Antibody changes at the surface of a UBP-type domain

The target, a UBP-type domain-containing protein or one domain of it: MRECPHAAELPRPEPTPLSETCPECAADGTHPVQLRLCLLCGHVGCCDSSAGQHATKHFKDTGHPVMRTFEPGEKWRWCFVDGSIV

The starting antibody Fv: VH: EVQLVQSGAEVKKPGESLKISCKGSGYTFTSYLIGWVRQMPGKGLEWMGDIVPLDNLITYSEKFKVQVTISADKSISTAYLQWSSLKASDTAMYYCARVDTGTDDEDAFYMDYWGQGTLVTVSS VL: DIVMTQTPLSLSVTPGQPASISCRSSQSLVDSDGNTLLHWYLQKPGQSPQLLIYKASDRFSGVPDRFSGSGSGTDFTLKISRVEAEDVGVYYCSQDVNVNATFGQGTKVEIK

Structure prediction before any mutation:
Amino acid sequence: MRECPHAAELPRPEPTPLSETCPECAADGTHPVQLRLCLLCGHVGCCDSSAGQHATKHFKDTGHPVMRTFEPGEKWRWCFVDGSIV
Amino acid sequence: EVQLVQSGAEVKKPGESLKISCKGSGYTFTSYLIGWVRQMPGKGLEWMGDIVPLDNLITYSEKFKVQVTISADKSISTAYLQWSSLKASDTAMYYCARVDTGTDDEDAFYMDYWGQGTLVTVSS
Amino acid sequence: DIVMTQTPLSLSVTPGQPASISCRSSQSLVDSDGNTLLHWYLQKPGQSPQLLIYKASDRFSGVPDRFSGSGSGTDFTLKISRVEAEDVGVYYCSQDVNVNATFGQGTKVEIK
Repeated sequence: MRECPHAAELPRPEPTPLSETCPECAADGTHPVQLRLCLLCGHVGCCDSSAGQHATKHFKDTGHPVMRTFEPGEKWRWCFVDGSIV
Repeated sequence: EVQLVQSGAEVKKPGESLKISCKGSGYTFTSYLIGWVRQMPGKGLEWMGDIVPLDNLITYSEKFKVQVTISADKSISTAYLQWSSLKASDTAMYYCARVDTGTDDEDAFYMDYWGQGTLVTVSS
Repeated sequence: DIVMTQTPLSLSVTPGQPASISCRSSQSLVDSDGNTLLHWYLQKPGQSPQLLIYKASDRFSGVPDRFSGSGSGTDFTLKISRVEAEDVGVYYCSQDVNVNATFGQGTKVEIK
């Protein structure tokens, strides 16, 4: 897997997901198109094709640098700080 | 059957813009990355970058980062490679490929299915 | 960037005989999880590249058993146990261990 300094410093094992779906979408009355998992704290947020873009908002609010896809059968991570798929 | 179909060959002049396309079919387009590879005449393969189509998350090769724009339109299962101002040195074959990122216990990026290529010729 | 060096650059093989292609990387291709991130592609004359082997030794779907990959760390080998006419083309190794994926220069395989 491609690695950046932020991905190299992530907790192992990865955090337990804090929810099954995006809680901000539930609060907003919107539906997530796909889900993303914050690899620092376990926040589950919706992707940028979703109305709320809550995974990106989580990065903006917390600075937590790396998320992964939270969809079955997919394996990729995104580093918001380095602008790289890792 | 997984297919990637690219737009047709282009003949352009230096300074012109160009946007070439890569349409995926036979699979769930938003579940895979799309990568772009350049092959200059008589030369080998060079990775240019890849994209997560659903989020529009893009990684560029440092060599190509300021020279091209990668984008996608998930509503028509299509990825794009774009130049704002072509140079004669951009003359090459350009391939798109589907990037498989592996399964739960496998973390690797490999290009499993390739488009037919788009020949871009920029007259000097 | 990780430099990928292939030898030989050109190879002429009698049909039915084995062929062996070497790929050496300037850095280890083993990631922090122990995966070996080395892949092999074949570009037949006039065609797009096609995946043969991923993760050093895993054969892609539909690739004949005569193709096998091996190696670890920085030294990798693609073997064709019995070369057939349809195996002609240019073979490329590639890596994706870091953000900037790179390819070897290619090895042209021809039938003698």

Antibody residues carry H: or L: for the heavy or light chain, and target residues have no prefix. Numbering is sequential along each chain. Nothing here is measured: all structures and effects on binding are computed predictions.

The site includes hydrophobic strand residues, among them Trp76, Trp78, Ile85 and Val86. The second heavy-chain binding loop, CDR-H2, lies against part of this patch and extends to Gln34, Arg36 and the Cys47 to Ser49 loop. CDR-H3 meets Lys75 and shares the target's N-terminus with the light chain.

What does asparagine in place of H:Asp107 do in CDR-H3? The predicted effect is about neutral, and the starting design remains the incumbent, the best so far. The amide still rests against Met1, although their backbone hydrogen bond goes. New packing elsewhere, including H:Phe109 against Trp76, may compensate.

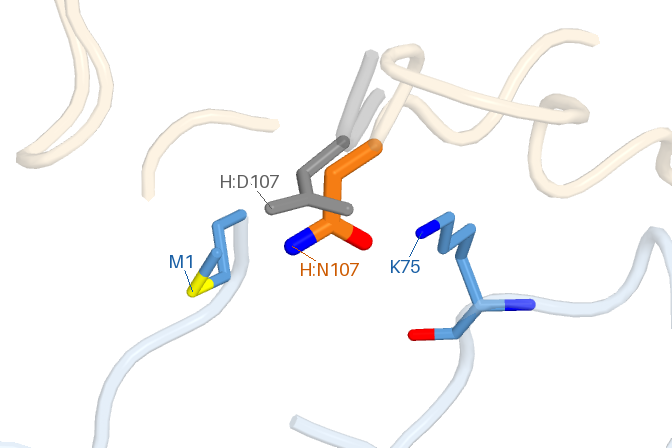
Asparagine in place of H:Asp107 is shown near Met1 and Lys75, with the old side chain gray, the new one orange and target residues blue. These views use one predicted model apiece and draw its polar contacts as dashes; the text goes by what most predictions agree on, which may be fewer bonds.

How does valine in place of H:Leu57 in CDR-H2 fare with aspartate in place of L:Val99 in CDR-L3? The pair is computed to be strongly unfavorable. In the incumbent, the leucine covers Trp76 and Trp78, and L:Val99 meets Ser84. The variant cannot be placed reliably, so lost hydrophobic packing is only a possible cause.

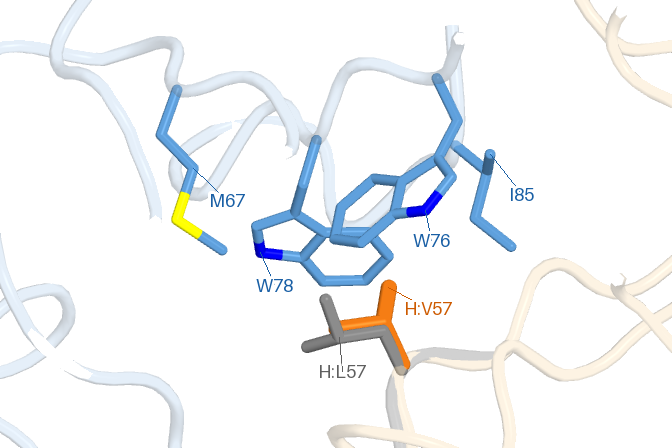
Valine in place of H:Leu57 is overlaid on the earlier pose beside Trp76, Trp78 and Ile85.

What follows from glycine in place of L:Asp96 in CDR-L3? The predicted effect is positive, making this the incumbent. The aspartate only grazes Met1 and Arg2, and glycine has no lasting contact. L:Val99 gains Ile85, while H:Leu33 loses its packing and H:Asp50 its salt bridge to Arg2. These mixed shifts do not explain the gain; shedding a poorly paired charge may help.

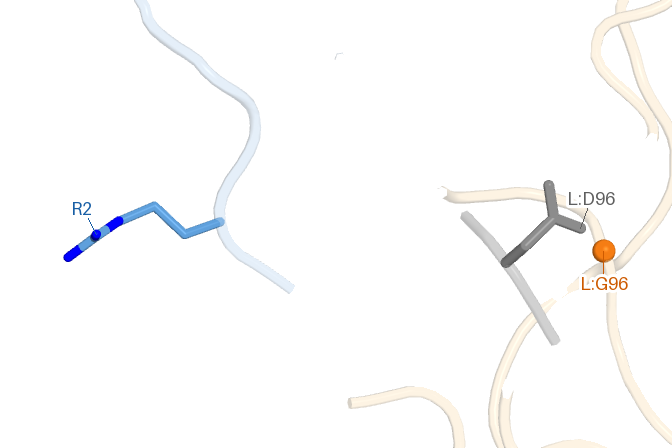
Glycine in place of L:Asp96 is shown with Arg2.

And isoleucine in place of L:Asn98, in the same loop? This round is computed to be roughly neutral, so the incumbent stays. Neither side chain engages the target steadily, which probably leaves the added hydrophobic surface unused.

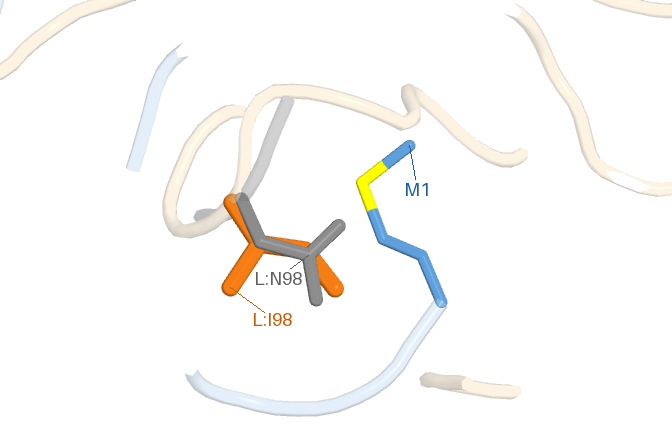
Isoleucine in place of L:Asn98 is shown with Met1.

What about leucine in place of H:Ile58 in CDR-H2, together with aspartate in place of L:Asn98? The predicted effect is strongly negative. Yet position 58 goes from brushing Trp78 and Gly83 to a backbone hydrogen bond with Ile85, and the previously idle position 98 forms a salt bridge with Arg2. Losses elsewhere, including H:Thr59 against Ser84, do not clearly account for so large a drop.

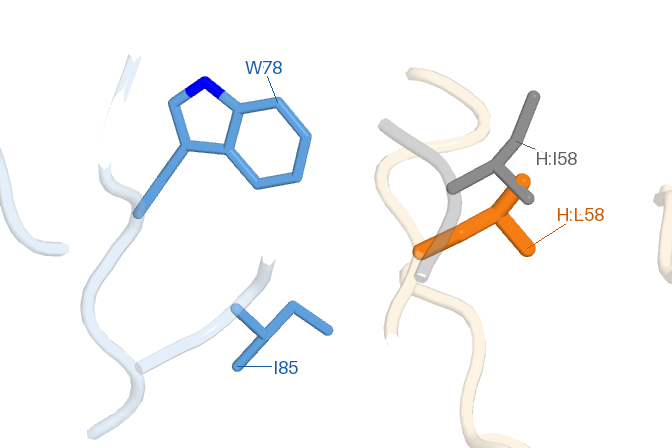
Leucine in place of H:Ile58 appears beside Trp78 and Ile85.

How does CDR-H3 take glutamate in place of H:Asp104 and tyrosine in place of H:Phe109? The combination is computed to be unfavorable. Either acid at 104 only skims the target around Lys75. The ring at 109 trades faint contact with Lys75 and Ile85 for packing against Arg2, and L:Val99 leaves Ile85. Poorer coverage of Ile85 may matter, but this round cannot separate the changes.

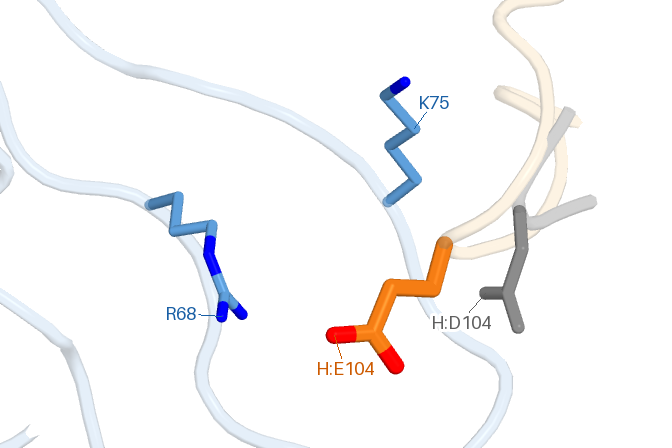
Glutamate in place of H:Asp104 appears with Arg68 and Lys75.

What happens with serine in place of H:Asp55 in CDR-H2? A large negative effect is predicted. Aspartate forms a salt bridge with Arg36 and lies against Cys47, whereas serine offers hydrogen bonds to Gln34 and Arg36. The antibody shifts, and H:Leu54 loses Val33 and Cys47, suggesting that the charge pair anchors this loop.

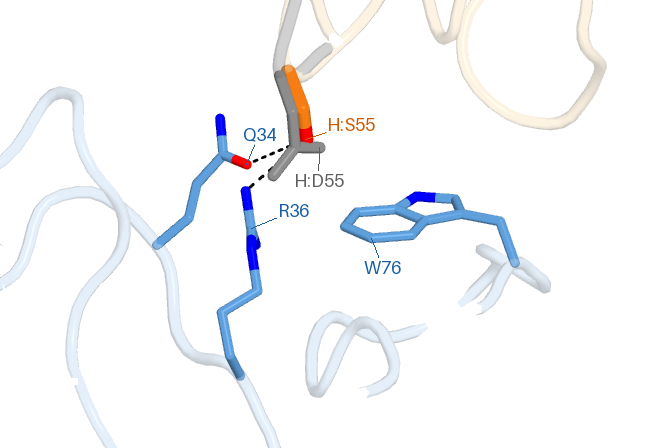
Serine in place of H:Asp55 is shown with Gln34, Arg36 and Trp76, the old binder overlaid on the new pose.

What comes of arginine in place of H:Thr30 in CDR-H1, plus leucine in place of H:Asp55? Together they are computed to be highly unfavorable. The threonine has only glancing contact with Gln34 and Glu74, while the aspartate pairs with Arg36. No dependable pose emerges. Leucine's inability to form that salt bridge is a plausible cause, though the arginine may contribute.

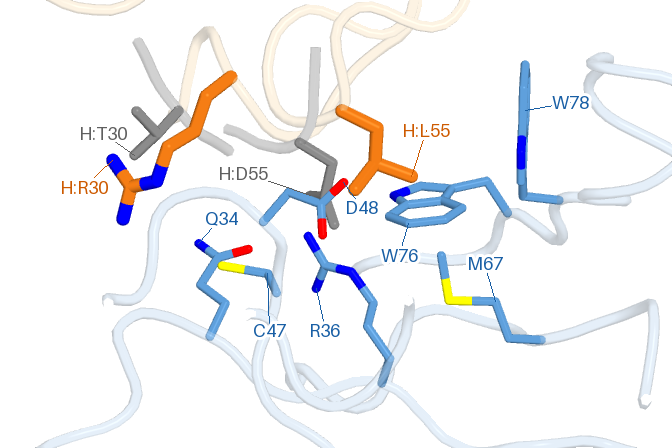
Leucine in place of H:Asp55 and arginine in place of H:Thr30 appear with Gln34, Arg36, Cys47 and Asp48.

How does aspartate in place of H:Thr103 fare in CDR-H3? Little difference is predicted, and the change is not kept. Slight contact with Lys75 gives way to packing against Gly73, with no salt bridge for the new acid.

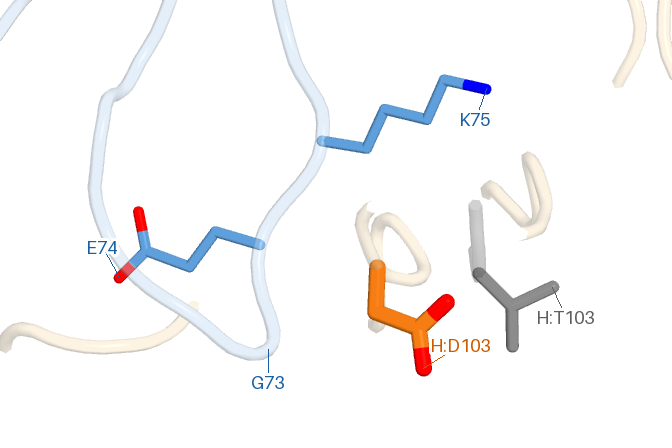
Aspartate in place of H:Thr103 is shown with Gly73, Glu74 and Lys75.

What about arginine in place of H:Ser31 in CDR-H1, with valine in place of H:Thr103? The predicted effect is negative. Serine hardly reaches Glu74 in the incumbent, whereas arginine forms salt bridges with Glu71 and Glu74 and a hydrogen bond to the Pro72 backbone. Valine, like threonine, just brushes Lys75. The contacts leave the decline unexplained, although exposed salt bridges often repay little of the cost of displacing water.

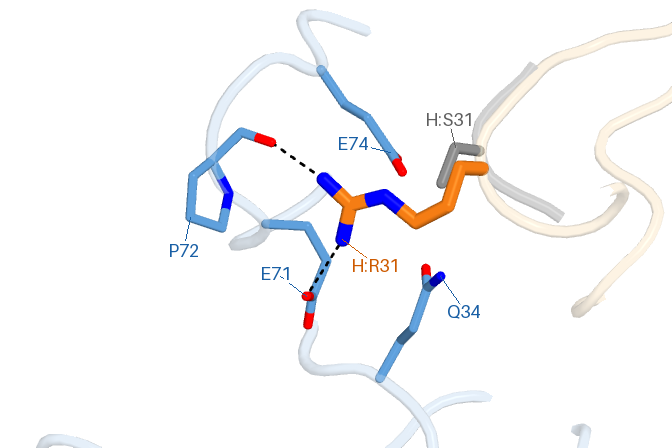
Arginine in place of H:Ser31 appears with Glu71, Pro72 and Glu74.

What does glutamate in place of H:Leu54 do in CDR-H2? It is computed to be favorable and joins L:Gly96 in the incumbent. Leucine lies against Val33, Gln34, Cys47 and Ser49. Glutamate retains the Gln34 and Cys47 packing and hydrogen-bonds to Ser49 through its side chain, while H:Leu33 regains Ile85. A carbon stem with a polar tip may suit this partly polar surface better.

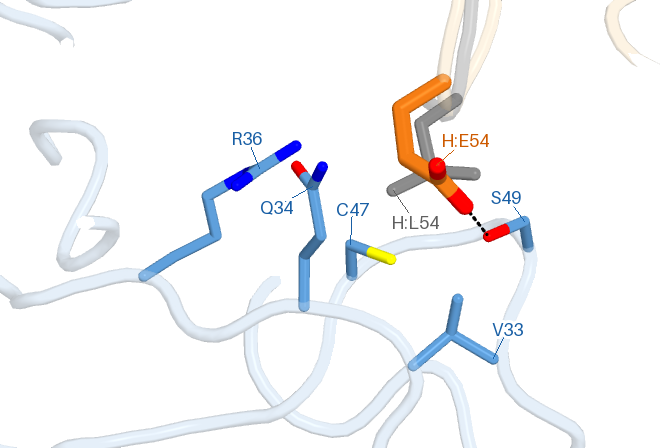
Glutamate in place of H:Leu54 is shown with Val33, Gln34, Cys47 and Ser49.

What follows from glutamate in place of H:Asp55 and asparagine in place of L:Gly96? The predicted effect is positive, and both enter the incumbent. The longer acid keeps the Arg36 salt bridge and adds a hydrogen bond to the Asp48 backbone, despite approaching that residue's negative charge. Asparagine lightly touches Arg2, where glycine makes no steady contact, and H:Asp50 recovers its salt bridge there. Extra reach at 55 may help, but neither change is tested alone.

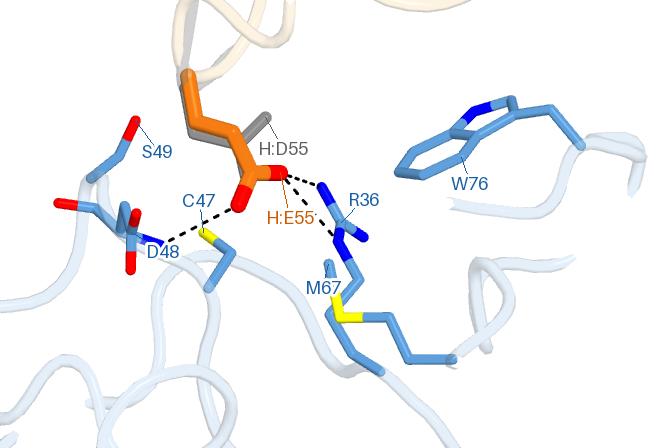
Glutamate in place of H:Asp55 appears with Arg36, Cys47, Asp48 and Ser49.

How does tyrosine in place of H:Phe109 fare by itself? It is computed to be unfavorable. Phenylalanine now nestles against Arg2, Ile85 and Val86, while tyrosine keeps only a trace of contact with Ile85. The added hydroxyl seems to fit poorly, in line with the earlier paired round.

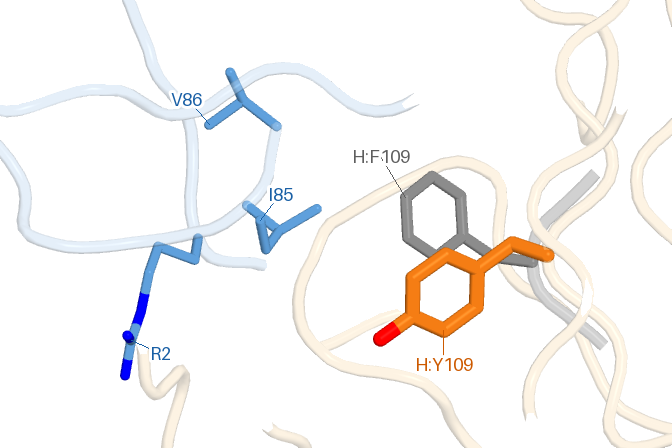
Tyrosine in place of H:Phe109 is shown with Arg2, Ile85 and Val86.

And leucine in place of H:Asp107, nearby in CDR-H3? Here the predicted effect is negative. In this incumbent, aspartate touches Met1 and forms a salt bridge with Lys75. Leucine merely leans on Lys75, and H:Phe109 loses Val86. Since asparagine is tolerated in the starting design, polarity or shape may matter as well as charge.

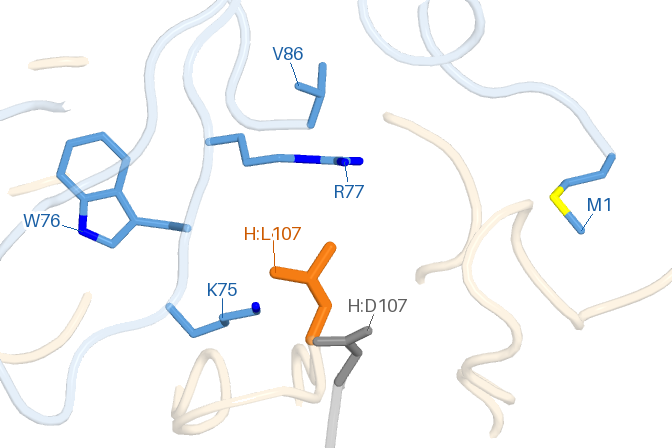
Leucine in place of H:Asp107 appears with Met1, Lys75 and Val86.

What happens with methionine in place of H:Val52 in CDR-H2? The change is computed to be about neutral, leaving the incumbent as it is. Both side chains sit against Trp76 and Ile85, so the longer, flexible one apparently does the same hydrophobic job.

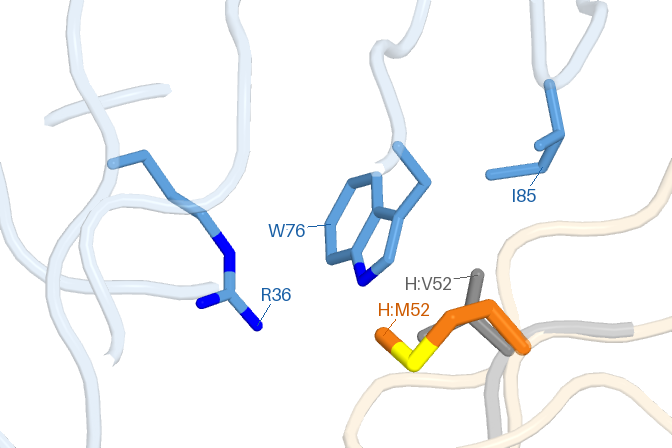
Methionine in place of H:Val52 is shown with Arg36, Trp76 and Ile85.

What comes of threonine in place of H:Leu33 in CDR-H1, with arginine in place of L:Ser32 in CDR-L1? The predicted effect is sharply negative. In the incumbent, the leucine contacts Ile85 and the serine hydrogen-bonds to Glu3 and Arg12. The variant has no trustworthy pose, so reduced packing and repulsion from Arg12 remain conjectures.

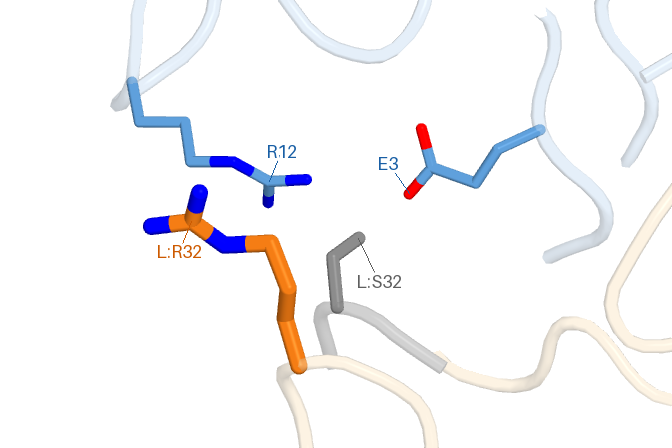
Arginine in place of L:Ser32 is overlaid on the earlier pose beside Glu3 and Arg12.

The best design overall: VH: EVQLVQSGAEVKKPGESLKISCKGSGYTFTSYLIGWVRQMPGKGLEWMGDIVPEENLITYSEKFKVQVTISADKSISTAYLQWSSLKASDTAMYYCARVDTGTDDEDAFYMDYWGQGTLVTVSS VL: DIVMTQTPLSLSVTPGQPASISCRSSQSLVDSDGNTLLHWYLQKPGQSPQLLIYKASDRFSGVPDRFSGSGSGTDFTLKISRVEAEDVGVYYCSQNVNVNATFGQGTKVEIK

It carries glutamate in place of H:Leu54, glutamate in place of H:Asp55 and asparagine in place of L:Asp96. It is computed to be far more favorable than the start, with a confidently modelled interface.

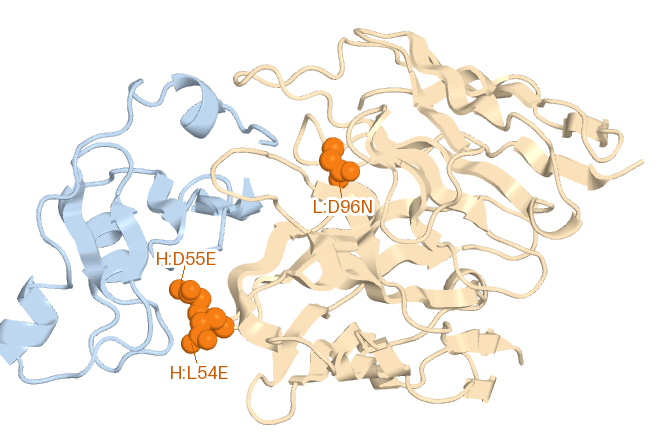
The whole final complex shows the target in pale blue and the binder in pale orange, with side chains that differ from the start as orange spheres.

Against this target, the predictions favor an acid at H:55 to pair with Arg36, and glutamate at H:54 to reach Ser49. They favor hydrophobic cover over Trp76, Trp78, Ile85 and Val86, supplied by H:Leu33, H:Leu57, H:Phe109 and valine or methionine at H:52. Around that patch, the best model pairs H:Asp50 with Arg2, H:Asp107 with Lys75 and L:Asp33 with Arg12, keeps a small polar residue at L:32, and leaves L:96 uncharged.

The predictions argue against serine at H:55, tyrosine at H:109 and leucine at H:107. Shrinking H:Leu33 or H:Leu57, adding acids at L:98 or L:99, and putting arginine into CDR-H1 or CDR-L1 also look risky, though that evidence comes only from paired changes.